User: The target is ribosome-associated translation inhibitor RaiA.

Target sequence: MAVRINSRHTKLSDKTKDHIENACAKLDHFFDGIIDCEVVLERRKKHGTAVEIIVKVPHQTLVGRAESEDDNLFKSIDDAGDRVGTQLKKYHDKLVEHR

Starting minibinder: SNYEYDISEEEFEKYLELAKKGDFKKLKRLLKSDDDIYEFLYMLLDRGFDDEVVKFVGSFSKKEALKIIKKMNGFLDDSVIEKIIEILNQ

Modelled complex:
């Protein structure tokens, strides 16, 4: 699955880009029909970094969001991934139930 | 949240010139708060002034420099961190 990374008002380290790609790769575990994955990071002036993981599946767009103070960026990425992962599991469960 | 920096382009150019000269005492006086210091550091990174980031962070005490590195975790490449640590261990 290809991941598009959009970082606004910030430069990301190579390790962070790798971490994002790994976190998004885990989402295939919940549903193997993901159409698109985009990660948007925005440096907040006084509140760390906001992370959105935006996942497109058939007929829906799912979004996991996280923000942390003191720039614990890796945790924010993981938390956003967990949140969209929960939505993916619910989406998959509903899809299986109604077949 | 706002994508506009509080530091103006004119102020940034002034601070950048001070960082290039190594006049960090004056630079720290003009950057009146920790928020302004971090904003300047992020602007330097975004604009490709990694050497100035190294020198400026390296001008702090070891304790303060390590706090800055920790707070900026995920934004500093390993090569930048290594150069800062080299200065701090002199």
């Amino acid at each position: 699955m290809a991941v598009r990374i959009n970082s606004r008002h910030t430069k990301l380290s190579d390790k962070t880009k790798d971490h994002i790609e790994n976190a998004c790769a885990k989402l295939d575990h919940f549903f193997d029909g993901i159409i698109d994955c985009e990660v948007v990071l925005e440096r907040r002036k006084k509140h760390g970094t906001a992370v959105e993981i935006i996942v497109k599946v058939p007929h829906q767009t799912l979004v996991g969001r996280a923000e942390s103070e003191d720039d614990n960026l890796f945790k924010s990425i993981d938390d956003a991934g967990d949140r969209v992962g929960t939505q993916l599991k619910k989406y998959h469960d509903k899809l299986v139930e109604h077949r | 949240s706002n994508y506009e920096y509080d530091i103006s382009e004119e102020e940034f150019e002034k601070y950048l010139e001070l960082a290039k000269k190594g006049d960090f005492k004056k630079l720290k006086r003009l950057l009146k708060s920790d928020d302004d210091i971090y904003e300047f550091l992020y602007m330097l990174l975004d604009r490709g002034f990694d050497d100035e980031v190294v020198k400026f962070v390296g001008s702090f005490s070891k304790k303060e420099a390590l706090k800055i590195i920790k707070k900026m975790n995920g934004f500093l490449d390993d090569s930048v961190i290594e150069k800062i640590i080299e200065i701090l261990n002199q």

Model: All structures and effects on binding discussed here are computed with a model, not measured.

User: The first round changes binder Tyr42 to His. What happens?

Model: Tyr42, in helix 3, rests against target Arg43. With His there, the modelled interaction gets much stronger, and this design becomes the reference, the best so far and the base for further edits. His42 stays against Arg43 and hydrogen bonds to both it and target Thr10, while binder Asp35 meets target His47. The smaller ring, with two nitrogens, probably suits this polar spot better.

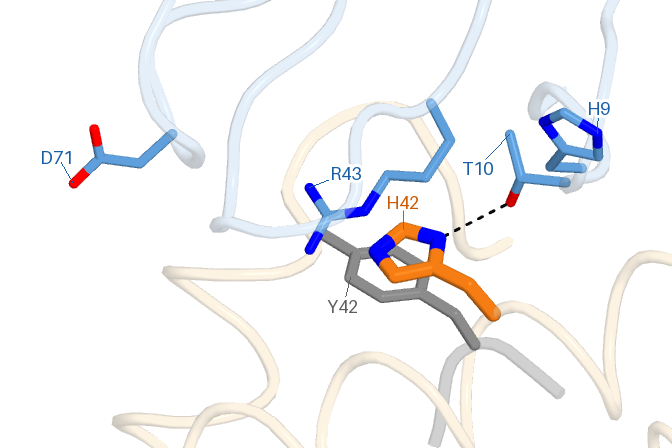
Binder Tyr42 to His near target His9, Thr10, Arg43 and Asp71, with the old side chain gray, the new one orange and target residues blue. Dashes in these pictures mark polar contacts in a single prediction; the description keeps to bonds found in a majority of the models.

User: What about Lys70 to Leu in the binder's helix 5?

Model: Lys70 only grazes target Asp71. Computed binding is about level, so the reference stays. Leu70 is just as peripheral, which may explain why its chemistry matters little, although binder His42 and Lys71 gain contacts with target Asp70 and Asp71, respectively.

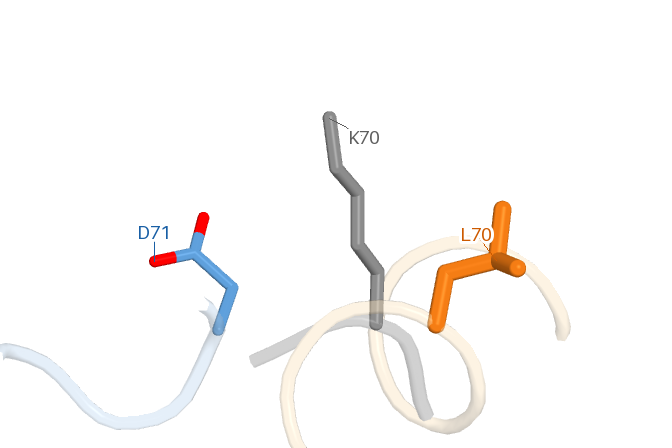
Binder Lys70 to Leu beside target Asp71.

User: And binder Gly74 to Ala?

Model: Gly74, in helix 5, hydrogen bonds through its backbone to target Ser13 and Thr16. The Ala version is a better predicted binder and becomes the reference. Those bonds persist, and the added methyl group meets target Leu73 and Phe74, plausibly filling a small hydrophobic gap. Elsewhere, binder His42 and Lys71 gain hydrogen bonds to target Asp70 and Asp71, and binder Asp35 leaves target His47.

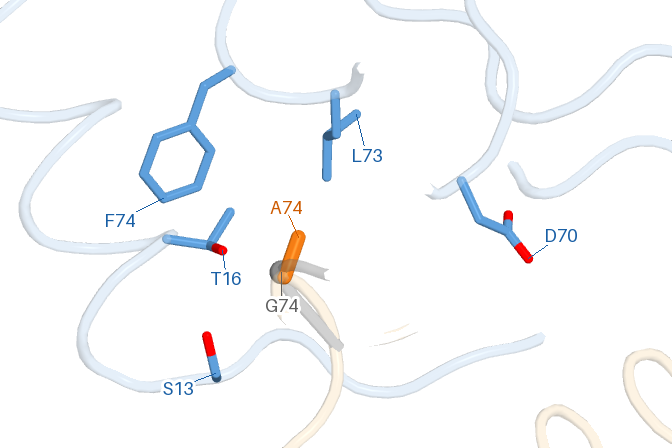
Binder Gly74 to Ala among target Ser13, Thr16, Leu73 and Phe74.

User: What does binder Glu4 to Pro do?

Model: Glu4, in the N-terminal loop, has no lasting contact with the target. The design scores about even with the reference and is set aside. Pro4 lies against target His9, Arg43 and Arg44, and binder Tyr5 bonds to the backbone of that His9. However, binder His42 loses target Thr10 and binder Asp6 loses its packing with target Lys45, so gains and losses may cancel.

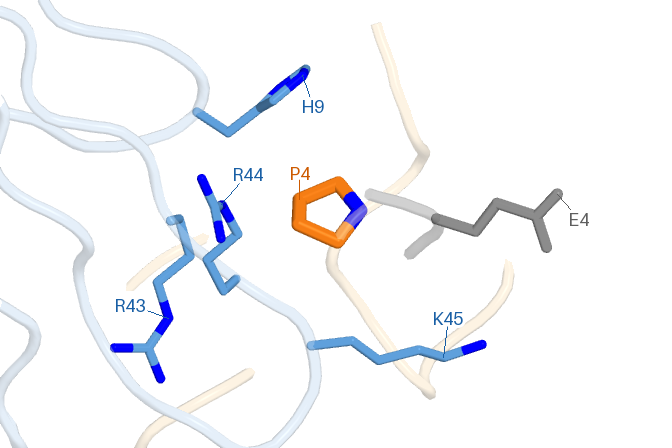
Binder Glu4 to Pro with target His9, Arg43, Arg44 and Lys45.

User: How does binder Tyr38 to Arg fare?

Model: Tyr38, in helix 3, brushes target Arg43 and Asp70. The modelled interaction hardly changes, and the reference stands. Arg38 forms a salt bridge with Asp70 but also approaches the positive Arg43, so repulsion may offset the attraction.

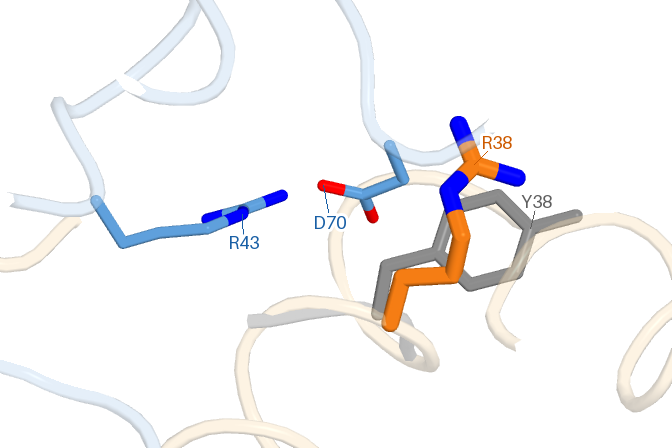
Binder Tyr38 to Arg near target Arg43 and Asp70.

User: Suppose the edit is binder Leu45 to Trp.

Model: Leu45, also in helix 3, makes faint contact with target Thr10 and Lys11. Computed binding goes down, and the edit is dropped. Trp45 lies against Lys11 and forms hydrogen bonds with it, but binder His42 and Lys71 both lose their packing against target Asp70. The bulky ring may win its local contacts by disturbing the fit elsewhere.

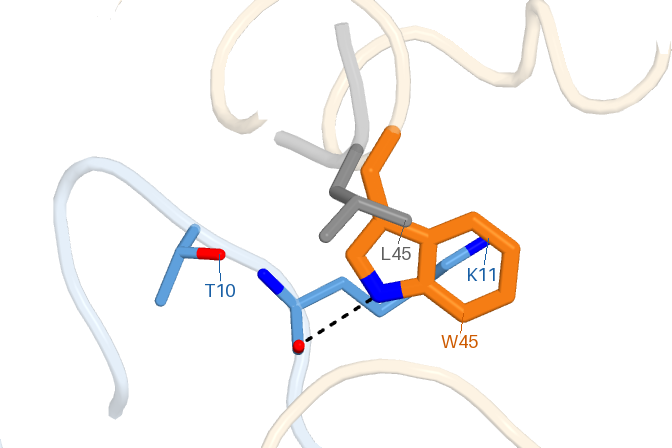
Binder Leu45 to Trp beside target Thr10 and Lys11.

User: What comes of binder Asp50 to Glu?

Model: Asp50, in helix 4, forms a salt bridge with target Lys11. The variant is neither a better nor a poorer predicted binder, so the reference is unchanged. Glu50 makes the same bridge, presumably because the flexible lysine accommodates either length of acid.

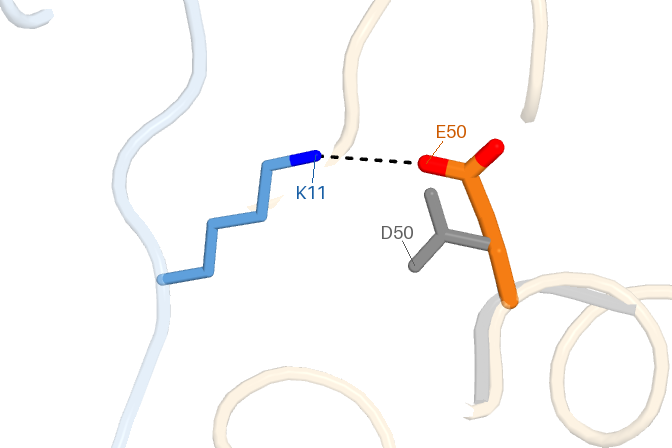
Binder Asp50 to Glu beside target Lys11.

User: This round combines binder Glu4 to Pro, Tyr38 to Arg and Asp50 to Glu. What is predicted?

Model: In the reference, Glu4 has no regular partner, Tyr38 skims target Arg43 and Asp70, and Asp50 pairs with target Lys11. The combination scores above the reference, and all three edits are carried forward.

Pro4 settles against target His9, Arg43 and Arg44, while Arg38 and Glu50 only brush target Asp70 and Lys11. Binder Tyr5 bonds to the backbone of target His9, and binder Asp35 and Glu39 reach target His47. Binder His42 loses its hydrogen bond to target Arg43, and binder Asp6 leaves target Lys45. Each edit was neutral alone, so none can take the credit; together they may seat the binder a little differently.

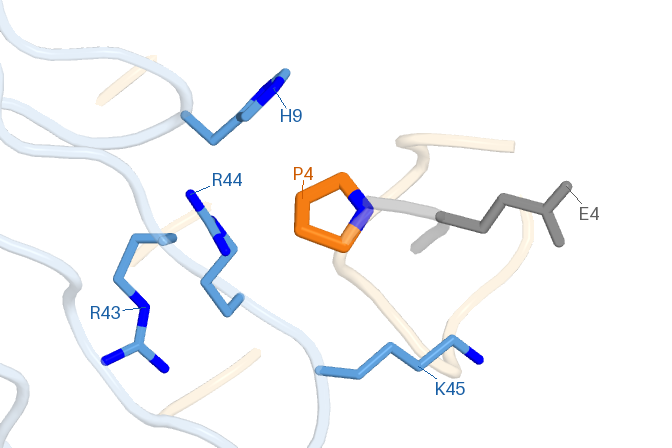
Binder Glu4 to Pro among target His9, Arg43, Arg44 and Lys45.

User: What about binder Met72 to Arg?

Model: Met72, in helix 5, has only a glancing contact with target Asp70. The modelled interaction gets much weaker, and Met stays. The variant cannot be placed on the target with confidence, so there are no reliable contacts to explain the result. One possibility is that Met supports the binder's own fold in a way a charged side chain cannot.

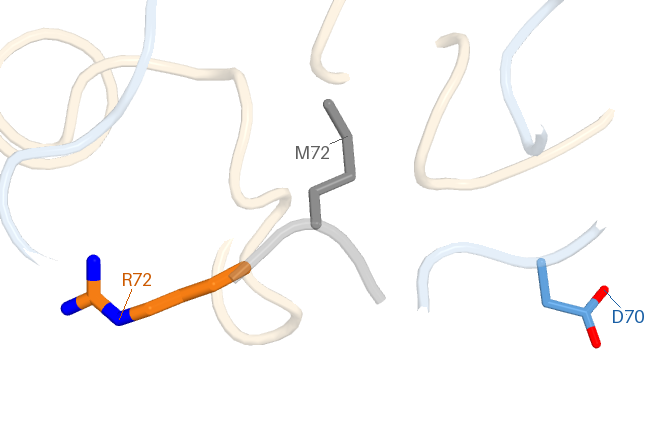
Binder Met72 to Arg near target Asp70.

User: And binder Asp46 to Ile, Phe75 to Ala and Leu76 to Phe together?

Model: Asp46, in helix 3, contacts target His9 and Thr10 and bonds to the latter's backbone. Phe75, in helix 5, nestles among target Thr10, Leu12, Asp70 and Leu73, and the backbone of loop residue Leu76 bonds to target Lys15. This is a far poorer predicted binder, and it is discarded.

Ile46 touches target His9, Thr10 and Lys11 without the hydrogen bond, Ala75 and Phe76 scarcely reach the target, and binder His42 loses target Thr10. Removing the large ring at binder position 75 is a plausible cause, but this round cannot separate the edits.

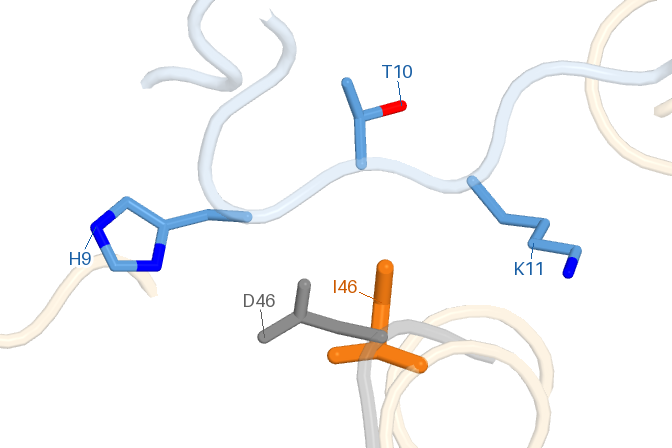
Binder Asp46 to Ile with target His9, Thr10 and Lys11.

User: What happens with binder Tyr5 to Leu, Met72 to Trp and Leu76 to Ala?

Model: Tyr5, in the N-terminal loop, leans on target His9 and bonds to its backbone. Met72 grazes target Asp70, and Leu76 has its backbone bond to target Lys15. Computed binding goes down sharply, so the reference holds.

Leu5 and Ala76 merely skim target Arg43 and Ser13, and Trp72 finds no stable partner. Binder Pro4 also loses target His9, and binder Asp35 and Glu39 lose target His47. The loosened hold on these histidines may contribute, though no single edit can be blamed.

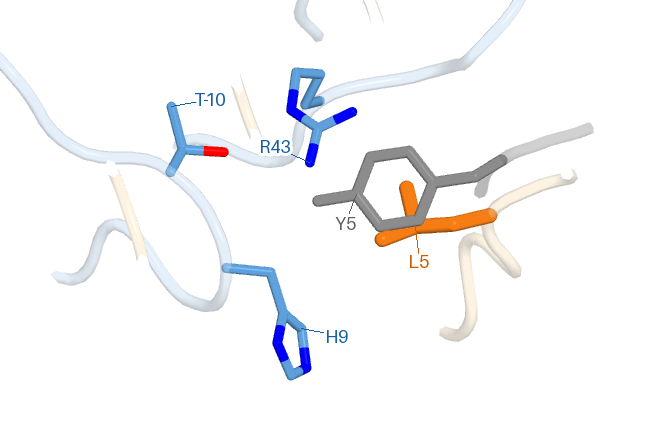
Binder Tyr5 to Leu near target His9, Thr10 and Arg43.

User: How about binder Phe75 to Tyr?

Model: Phe75 touches target Thr10, Leu12, Asp70 and Leu73. The Tyr version scores roughly level with the reference and is not adopted. Its ring keeps Asp70 and Leu73 and it adds a hydrogen bond to target Thr49, but it gives up Thr10 and Leu12, and binder His42 loses target Thr10 too. This looks like an even trade of packing for polar contacts.

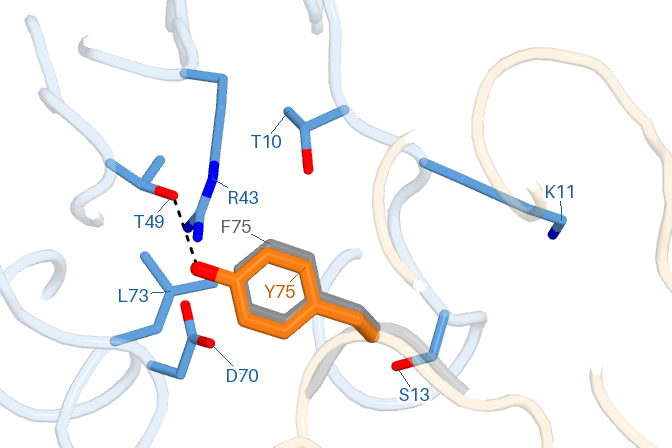
Binder Phe75 to Tyr among target Thr10, Thr49, Asp70 and Leu73.

User: What does binder Asn73 to Asp do?

Model: Asn73, in helix 5, bonds through its backbone to target Lys15. Computed binding holds steady, and Asn remains. Asp73 keeps that bond and adds a salt bridge to the same lysine. The bridge may be worth little because pairing charges costs them some hydration, and binder Asp78 already pairs with that lysine.

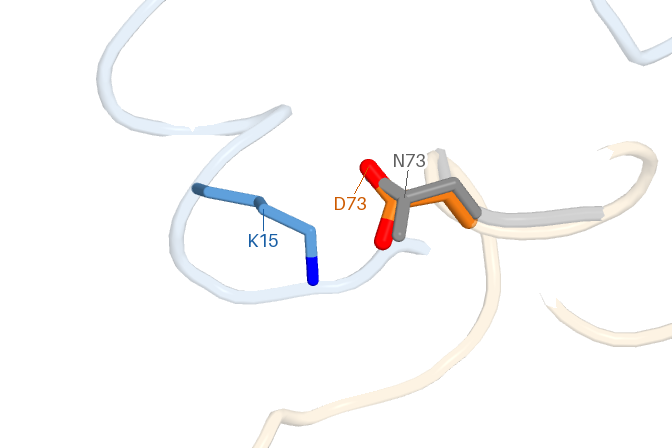
Binder Asn73 to Asp beside target Lys15.

User: And binder Lys71 to His?

Model: Lys71, in helix 5, forms salt bridges with target Glu69 and Asp71, lies along target Asp70 and Asp71, and shares a backbone hydrogen bond with the latter. The modelled interaction is essentially unchanged, as is the reference. His71 loses the bridges but keeps the packing and backbone bond, suggesting that the charge is dispensable. A new backbone bond between binder Pro4 and target Lys45 may also compensate.

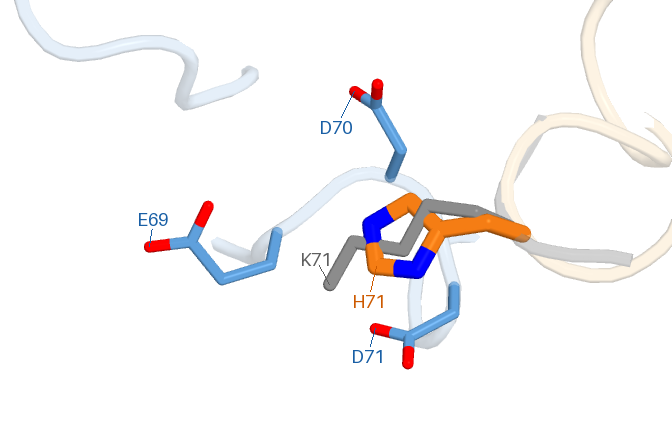
Binder Lys71 to His with target Glu69, Asp70 and Asp71.

User: This round takes binder Tyr3 to Phe, Pro4 to Lys and Arg38 to Glu. How does it compare?

Model: Loop residue Tyr3 brushes target Lys45, Pro4 sits against target His9, Arg43 and Arg44, and Arg38 grazes target Asp70. The design scores below the reference and is not kept.

Phe3 reaches target His9, but Lys4 holds no consistent contact, Glu38 puts negative charge near target Asp70, and binder Asp35 and Glu39 leave target His47. Both lost proline packing and charge repulsion could contribute, and their shares are unknown.

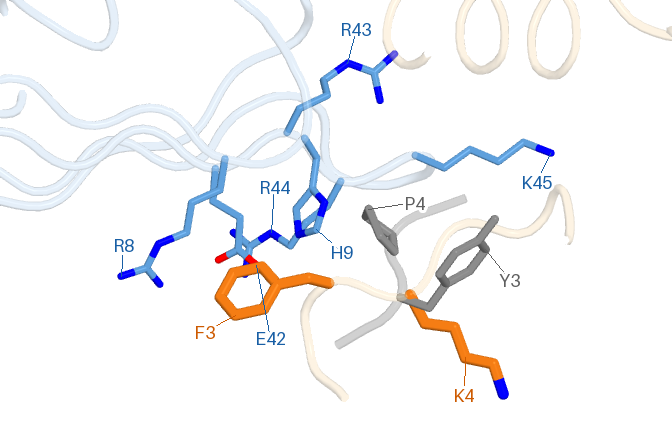
Binder Tyr3 to Phe and Pro4 to Lys near target His9, Arg43, Arg44 and Lys45.

User: What about binder Tyr5 to His?

Model: Tyr5 has its packing and hydrogen bond with target His9. The variant is a comparable predicted binder, so Tyr stays. His5 keeps the packing without the bond, while binder Pro4 and Asp6 gain contacts along target Lys45, Lys46 and His47. Another ring may be enough here, or those neighbors may make up the difference.

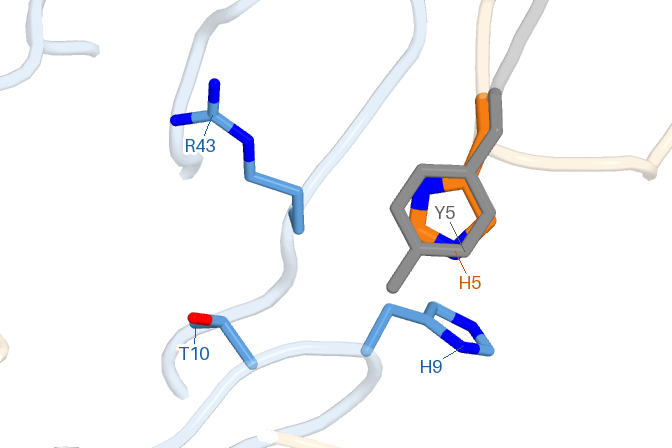
Binder Tyr5 to His near target His9, Thr10 and Arg43.

User: How does binder Lys71 to Tyr fare?

Model: Lys71 lies along the target's acidic loop, bridging to Glu69 and Asp71 there. Computed binding hardly moves, and the reference is retained. Tyr71 hydrogen bonds to target Glu69 and preserves both the packing with target Asp70 and Asp71 and the backbone bond. As with His, those shared contacts seem to matter more than a positive charge.

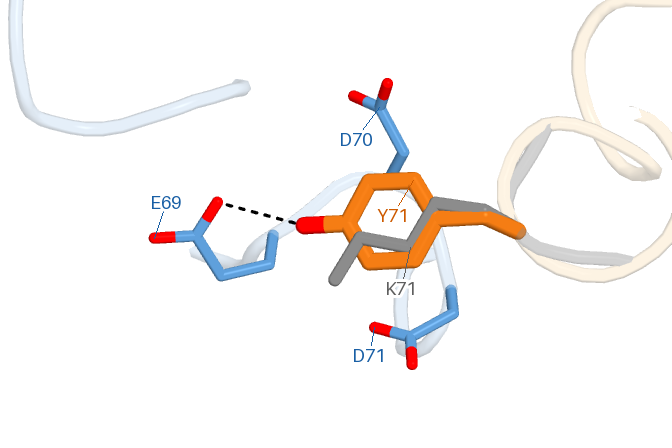
Binder Lys71 to Tyr with target Glu69, Asp70 and Asp71.

User: And binder Asp6 to Glu?

Model: In the reference, loop residue Asp6 has no persistent target contact. The edit scores about the same and is left out. Glu6 finds no partner either, which probably explains the result, although binder Arg38 gains a salt bridge with target Asp70.

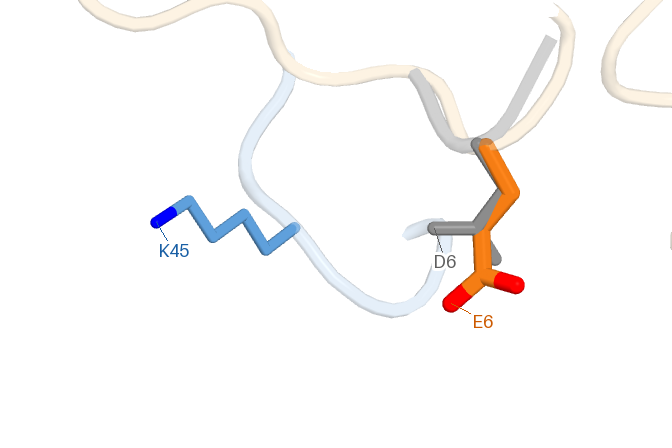
Binder Asp6 to Glu, shown with target Lys45.

User: What does binder Glu50 to Thr do?

Model: Glu50 only just reaches target Lys11. The modelled interaction is about as strong as before, and the reference stays. Thr50 has no regular target contact, suggesting that this position now contributes little directly.

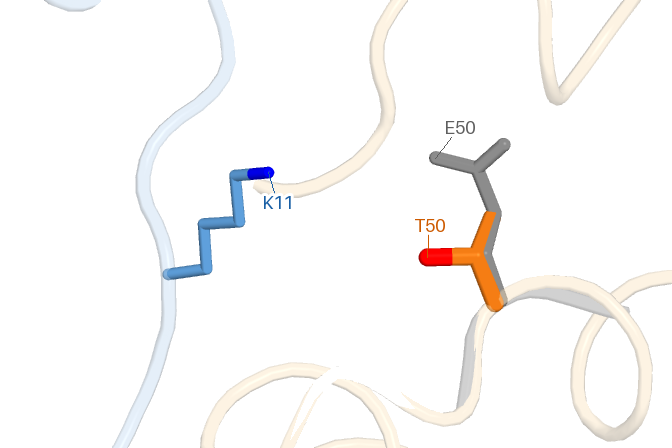
Binder Glu50 to Thr, shown with target Lys11.

User: Which design is best overall?

Model: It is the reference set in round eight, carrying binder Glu4 to Pro, Tyr38 to Arg, Tyr42 to His, Asp50 to Glu and Gly74 to Ala. It is a far better predicted binder than the start, and its interface is modelled with confidence.

Final sequence: SNYPYDISEEEFEKYLELAKKGDFKKLKRLLKSDDDIREFLHMLLDRGFEDEVVKFVGSFSKKEALKIIKKMNAFLDDSVIEKIIEILNQ

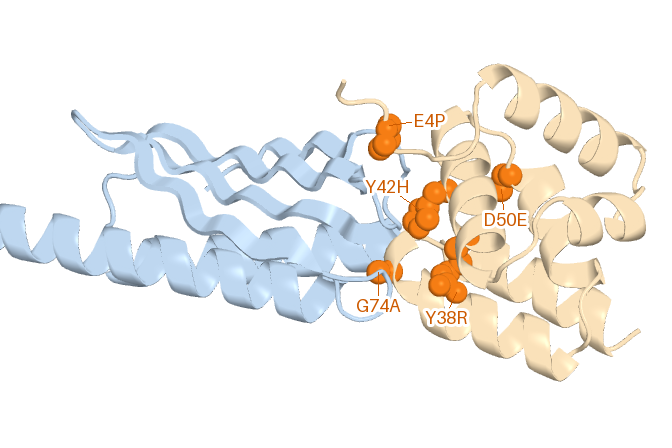
The whole final complex, with the target pale blue, the binder pale orange and side chains that differ from the start as orange spheres.

User: What does this target want from a binder?

Model: The predictions most clearly favor two binder residues: His42, a compact polar ring that bonds to target Thr10 and Asp70, and Ala74, which offers a methyl group to target Leu73 and Phe74 while its backbone holds target Ser13 and Thr16. Beside it, binder position 75 does about equally well with a Phe or Tyr ring. Binder position 71 accepts Lys, His or Tyr, all of which keep the packing and backbone bond with the target's acidic loop.

Around target His9, the predictions lean toward binder Pro4, a ring at position 5 and a hydrogen-bonding Asp46, though that support comes largely from combined edits. Binder Asp35 and Glu39 extend the interface to target His47, and binder Asp78 pairs with target Lys15.

They disfavor a bulky Trp at binder position 45 and, strongly, Arg in place of binder Met72. Ala at binder position 75 and Glu at 38 are suspect, but appear only alongside other edits. Adding a salt bridge alone, from binder position 38 or 73, leaves computed binding level, so the predictions favor close fit and well-placed hydrogen bonds over extra charge.